Interviewer: The target is dermatopontin from Biomphalaria glabrata: AYINLPGQPFDFQCPAGQVISRVSSVYDVLLEDRQWEFGCRTENVTQTCSTSGYANDFGLPLSYSCPGKKVLTGIRSYHDNQIEDRRFTFRCCDVMSKATTGCHVSEQVNQFNGPMLLEVSAGQAIKGAISQHDVAFEDRVWKFKLCK

The starting design is a 66-residue minibinder: NTRRRHRIKLAQQLEAIREYGKSPEYLEALLARKQDKLDGGHASRFKRERLRALIAYLRARIAEFQ

In silico complex, binder last:
Amino acid sequence: AYINLPGQPFDFQCPAGQVISRVSSVYDVLLEDRQWEFGCRTENVTQTCSTSGYANDFGLPLSYSCPGKKVLTGIRSYHDNQIEDRRFTFRCCDVMSKATTGCHVSEQVNQFNGPMLLEVSAGQAIKGAISQHDVAFEDRVWKFKLCK
Amino acid sequence: NTRRRHRIKLAQQLEAIREYGKSPEYLEALLARKQDKLDGGHASRFKRERLRALIAYLRARIAEFQ
Repeated sequence: AYINLPGQPFDFQCPAGQVISRVSSVYDVLLEDRQWEFGCRTENVTQTCSTSGYANDFGLPLSYSCPGKKVLTGIRSYHDNQIEDRRFTFRCCDVMSKATTGCHVSEQVNQFNGPMLLEVSAGQAIKGAISQHDVAFEDRVWKFKLCK
Repeated sequence: NTRRRHRIKLAQQLEAIREYGKSPEYLEALLARKQDKLDGGHASRFKRERLRALIAYLRARIAEFQ
């Protein structure tokens, strides 16, 4: 189930010991915002975690990487009804393994105003995100940095 | 092509109103939201044009329930 109504903030964290393994989103063309849903998967992560400041200003590009060997375990966001964009913060936690050696950036996971679905393969984790906003479509397209 | 993208978005929004705008309560809430954005004074020229078109259409649709 989506965790937010269009226009409303959300603050998602995976349970202890789990990482974000699924990102799903749909766009409401009339309310000009997205609803989000996240899935988690058990991983050897600690509760040694950091939370970023906002990774973007409204309307501007986002390019974020979790620090050090940390991987993505949470996302917080809120919407601005005048700009029709969101700002994001990211929660990242240390992995107990040395699993962040092979990294690549995914293909773009959505078209403007289209659905988004990212399913992270076993053995990979989300290390970061890249996103751009379009003022006319009032939406973002997303890519994710994935590491083994 | 900012003007063109706003026209594409308007067409999508009008079609969504036709498809999902089945109650005056929903339409009135949407109208209030769009009017509030226009009144806020921060929208660009092309967005203001799109908002005015949306508001006009919403008012016409609401009137059909009266």

What is the site like?

Designer: The target's loops offer hydrophobic patches at Val29 to Leu31 and Val135 to Phe137, while its strands supply Tyr27 and the acidic Glu32, Glu84, Asp134 and Glu138. The binder meets them with three helices. All structures and outcomes here are computed, not measured.

Interviewer: The first trial pairs K9M with K34Y. What do those lysines touch?

Designer: Binder Lys9 contacts target Tyr27, Val29, Phe137 and Glu138, while Lys34 bonds to target Glu32 and the Leu30 backbone. Predicted binding is reduced, and no reliable pose emerges. Losing salt bridges may matter, but neither replacement is isolated.

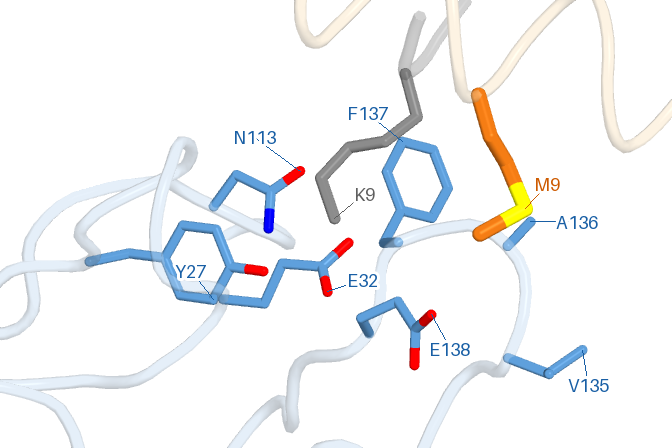
K9M, with the old side chain gray, the new one orange and target residues, including Tyr27, Phe137 and Glu138, blue. Here and below, any dashes link polar atoms that lie close in one sampled model; the text follows the consensus of the predictions, so the two can differ.

Interviewer: What about R5Y?

Designer: Binder Arg5 forms a salt bridge with target Asp134 and lies against Ala136 and Phe137. The variant ranks worse. Its placement is uncertain, but tyrosine plausibly suffers from lacking the positive charge.

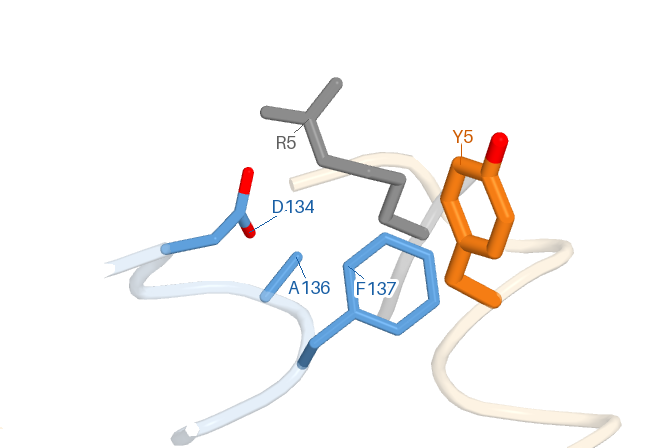
R5Y beside target Asp134, Ala136 and Phe137.

Interviewer: And R5N with H42T?

Designer: This changes the same arginine and the binder's loop residue His42, which rests on target Gln82. Predicted binding is reduced, with no dependable pose. Asparagine cannot form the salt bridge either, though H42T may contribute.

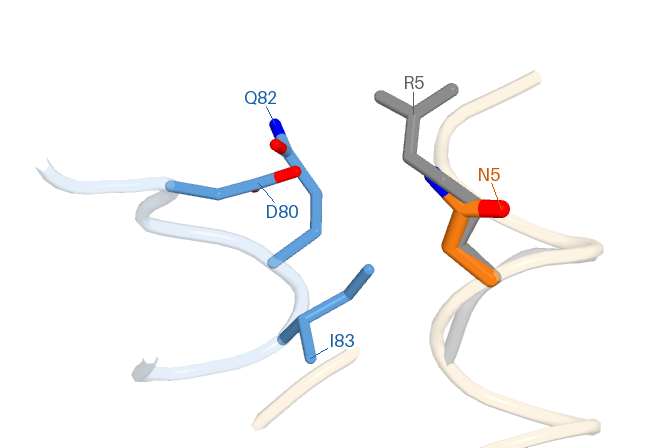
R5N, with the old binder laid onto the new pose, near target Asp80, Gln82 and Ile83.

Interviewer: How do A29P and R33Y fare?

Designer: Binder Ala29 has no steady partner, while Arg33 contacts target Leu31 and Asn81 and pairs with Glu84. Predicted binding is essentially unchanged, so the starting design remains the current lead. Tyr33 keeps the Leu31 and Asn81 contacts, and binder Lys47 picks up Glu84, perhaps compensating.

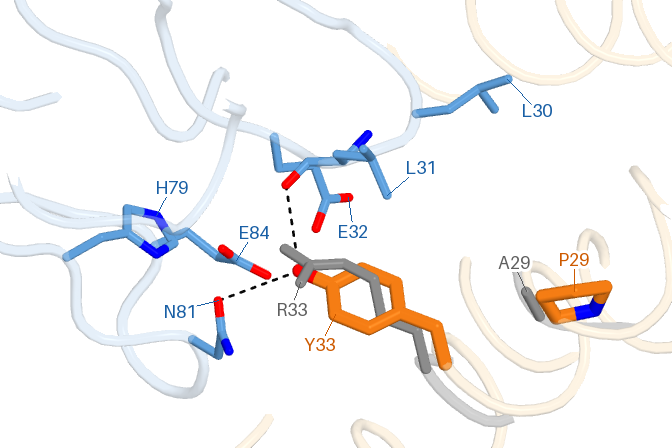
R33Y and A29P, with target Leu31, Asn81 and Glu84.

Interviewer: What does K37H do?

Designer: Binder Lys37 forms salt bridges with target Glu32 and Glu84. The variant ranks about the same and is not kept. Its pose is too uncertain to explain that tolerance.

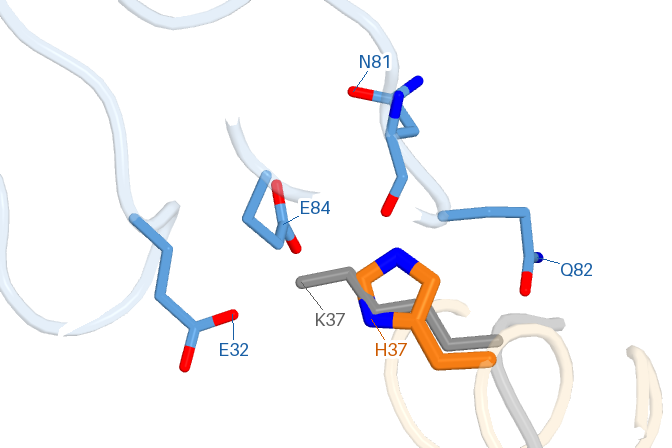
K37H near target Glu32 and Glu84.

Interviewer: And H6F?

Designer: Binder His6 rests against target Ala136. Predicted binding is improved, making this the current lead. Phe6 covers target Val135 as well as Ala136, suggesting that a larger, nonpolar ring suits this loop. Binder Lys9 also gains packing against target Tyr27 and Phe137, while binder Arg50 trades its Glu32 salt bridge for a hydrogen bond to the Ala136 backbone.

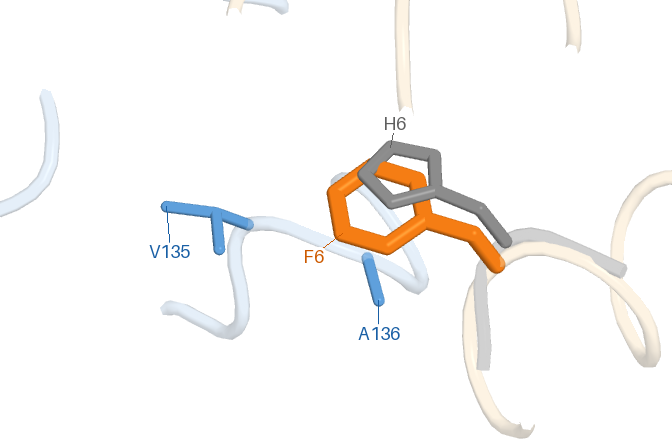
H6F beside target Val135 and Ala136.

Interviewer: What happens with I8F and L30M?

Designer: Binder Ile8 leans on target Phe137, and binder Leu30 on the target's own Leu30. The pair is predicted to destabilize the complex. Both new side chains keep those partners, while binder Arg5 slips off target Ala136. The original shapes may fit better, but the contacts say little.

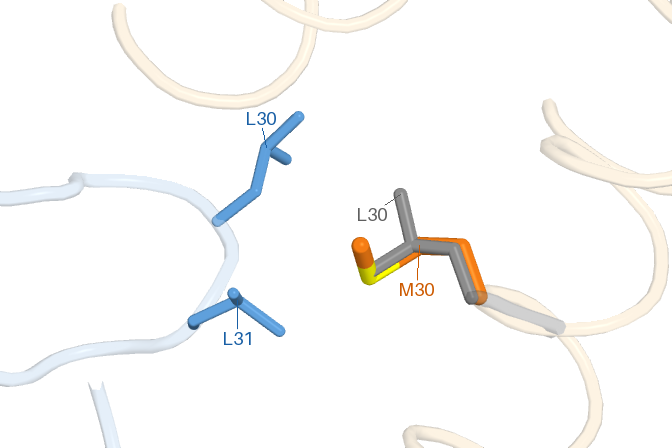
L30M beside target Leu30 and Leu31.

Interviewer: How about R33F?

Designer: In the current lead, Arg33 contacts target Leu31 and Asn81 and pairs with Glu32 and Glu84. The ranking hardly moves, and the replacement is not adopted. Phe33 keeps only the packing against Leu31, while binder Lys47 again takes up Glu84, so the arginine's polar contacts appear dispensable.

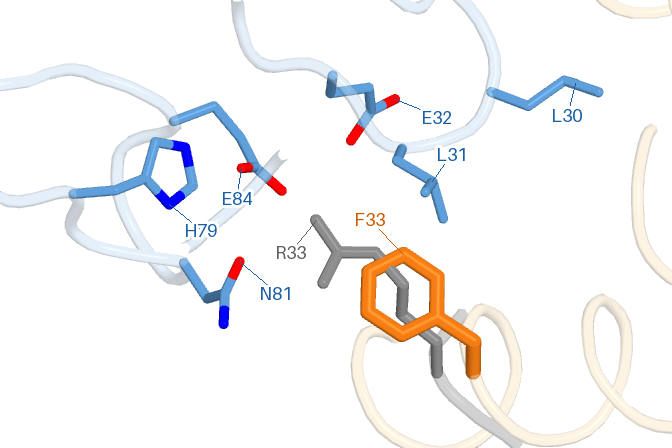
R33F among target Leu31, Glu32, Asn81 and Glu84.

Interviewer: What comes of F6H with Q12M?

Designer: Binder Phe6 covers target Val135 and Ala136, whereas Gln12 only grazes target Val29 and Asn113. Predicted binding is greatly reduced, and the binder cannot be placed reliably. Giving up phenylalanine probably contributes, though Q12M's share is unknown.

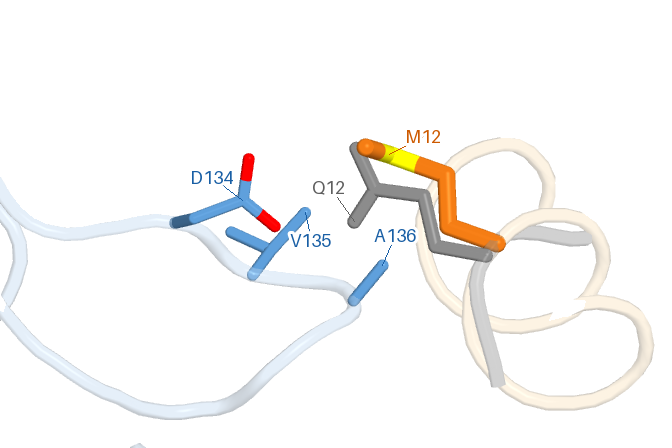
Q12M, with the old binder laid onto the new pose, near target Asp134, Val135 and Ala136.

Interviewer: And F6H with F46L?

Designer: This changes the same ring along with binder Phe46, which has no lasting target contact. The design ranks worse. His6 reaches target Ala136 but not Val135, and Leu46 finds no steady partner. That fits a preference for phenylalanine at position 6, without excluding an effect of F46L.

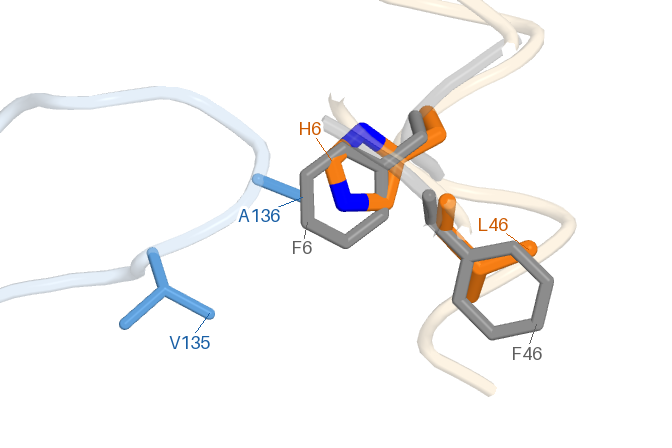
F6H and F46L, with target Val135 and Ala136.

Interviewer: What about K34Y with H42K?

Designer: Binder Lys34 bonds to the target's Leu30 backbone and pairs with Glu32, while His42 now just brushes target Gln82. Predicted binding is greatly improved, and both replacements join the current lead. Tyr34 keeps the backbone bond without the salt bridge, and Lys42 still only brushes Gln82, so the contacts do not explain the gain or assign the credit. Since K34Y is acceptable here, K9M becomes the likelier problem in the first trial, although the backgrounds differ.

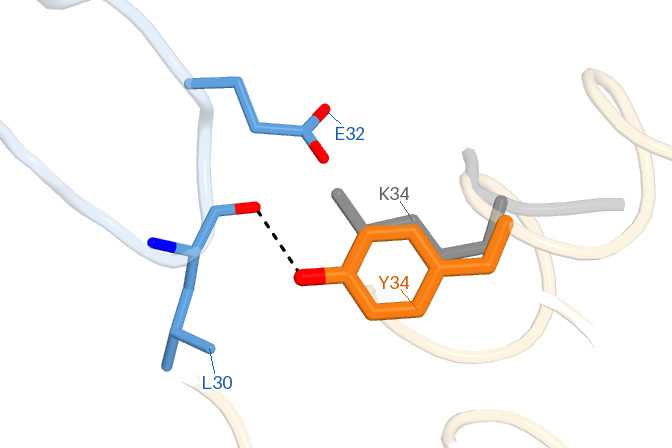
K34Y beside target Leu30 and Glu32.

Interviewer: How do R33F and F46L do together?

Designer: Binder Arg33 holds target Leu31, Glu32 and Glu84, and binder Phe46 still lacks a steady partner. The pair ranks slightly better and is carried forward. Phe33 lies against Leu31, and binder Lys47 gains a salt bridge to Glu32, possibly covering for the arginine. R33F alone made no clear difference earlier, so the small gain could reflect F46L, the combination or the new background.

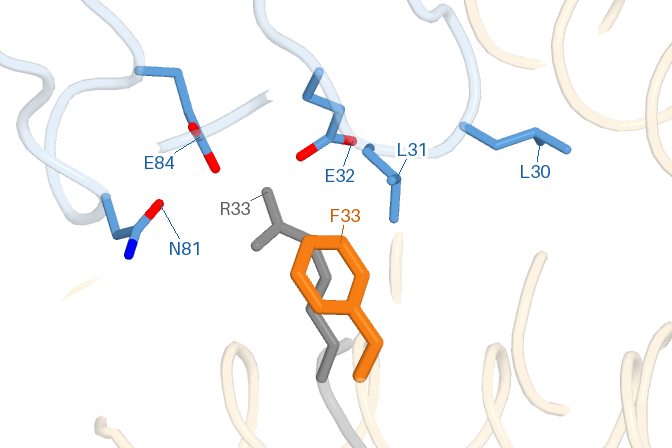
R33F with target Leu31, Glu32 and Glu84.

Interviewer: And R5Y with Q13V?

Designer: Binder Arg5 contacts target Asp134 and Phe137. Binder Gln13 sits against target Val29 and Leu30, hydrogen bonding to the Val29 backbone and to Glu32. This variant ranks far worse. Tyr5 retains only Phe137, and Val13 only its packing against Val29. The lost polar bonds are a likely cause, but R5Y already ranked worse alone, so the cost of Q13V is unclear.

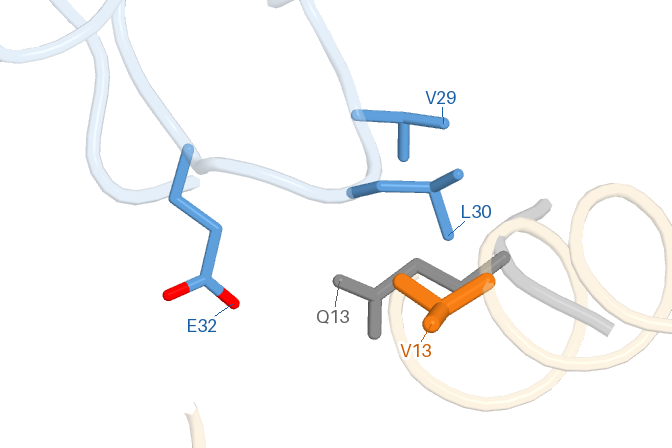
Q13V beside target Val29, Leu30 and Glu32.

Interviewer: What does K9Y do?

Designer: Binder Lys9 lies against target Tyr27 and Phe137, hydrogen bonds to Tyr27 and the Phe137 backbone, and pairs with Glu138. The replacement is predicted to destabilize the complex greatly, leaving no trustworthy pose. Lysine's slender chain and charged tip probably both matter, a combination that neither tyrosine nor methionine offers.

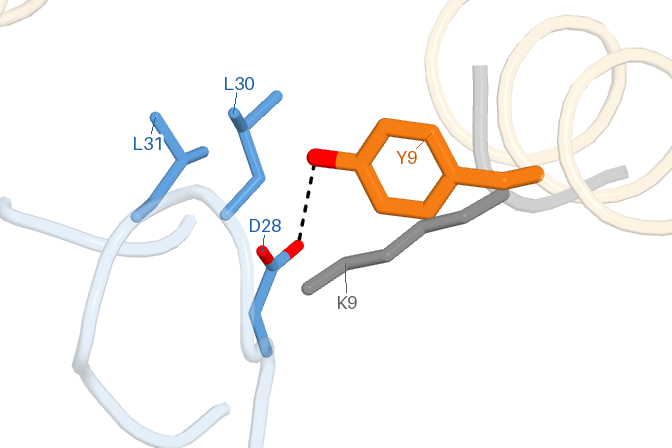
K9Y, with the old binder laid onto the new pose, near target Asp28, Leu30 and Leu31.

Interviewer: And F33Y?

Designer: Binder Phe33 touches only target Leu31. Predicted binding is reduced. Tyr33 adds hydrogen bonds to target Asn81 and the Leu31 backbone, yet binder Phe6 loses target Val135. Perhaps the binder shifts, or the new bonds do not repay the cost of stripping water from the hydroxyl. Tyrosine roughly matched arginine earlier, alongside A29P, so the penalty may depend on context.

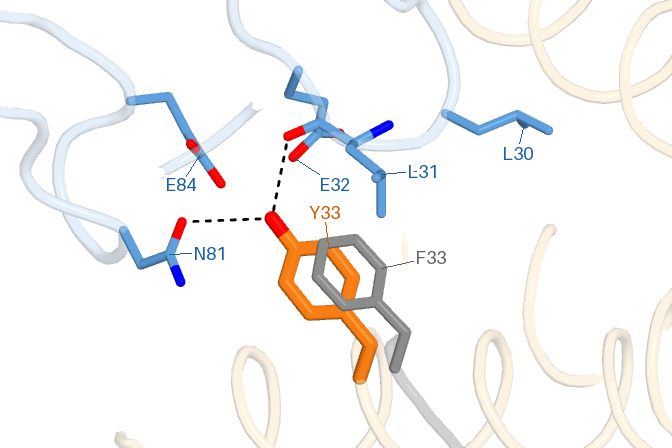
F33Y among target Leu31, Asn81 and Glu84.

Interviewer: Which design ranks best overall?

Designer: The one carrying H6F, R33F, K34Y, H42K and F46L: NTRRRFRIKLAQQLEAIREYGKSPEYLEALLAFYQDKLDGGKASRLKRERLRALIAYLRARIAEFQ

It ranks far better than the start, and its predicted interface is moderately confident.

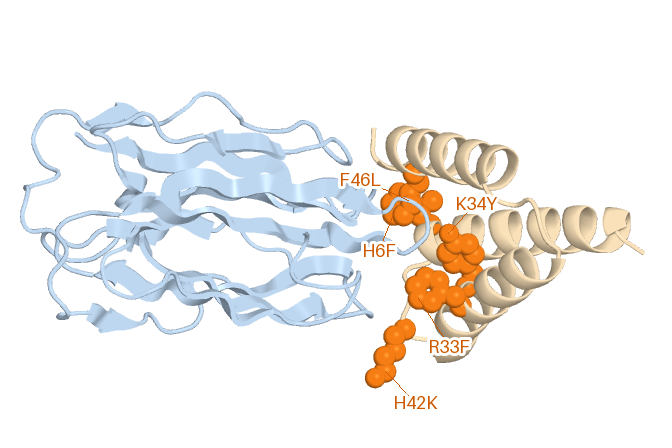
The final complex, with the target pale blue, the binder pale orange and side chains that differ from the start as orange spheres.

Interviewer: So what does this target want from a binder?

Designer: The predictions favor nonpolar side chains on its hydrophobic loops and positive charges facing its acidic strands. On the binder's first helix, that means Phe6 over target Val135 and Ala136, Arg5 at target Asp134, and Lys9 reaching target Tyr27, Phe137 and Glu138. Gln13 probably helps through its hydrogen bonds.

Binder Ile8 covers target Phe137, binder Ala16, Ile17 and Leu30 gather around target Leu30, and a plain phenyl ring suffices at position 33. Binder Lys37, Lys47 and Arg50 meet the target's glutamates, though histidine is tolerated at 37. Tyr34 and Lys42 are favored as a pair.

The predictions argue against removing the charge at binder position 5 or 9, returning to histidine at 6, combining I8F with L30M, or adding a hydroxyl to Phe33, where extra hydrogen bonds come with a worse ranking.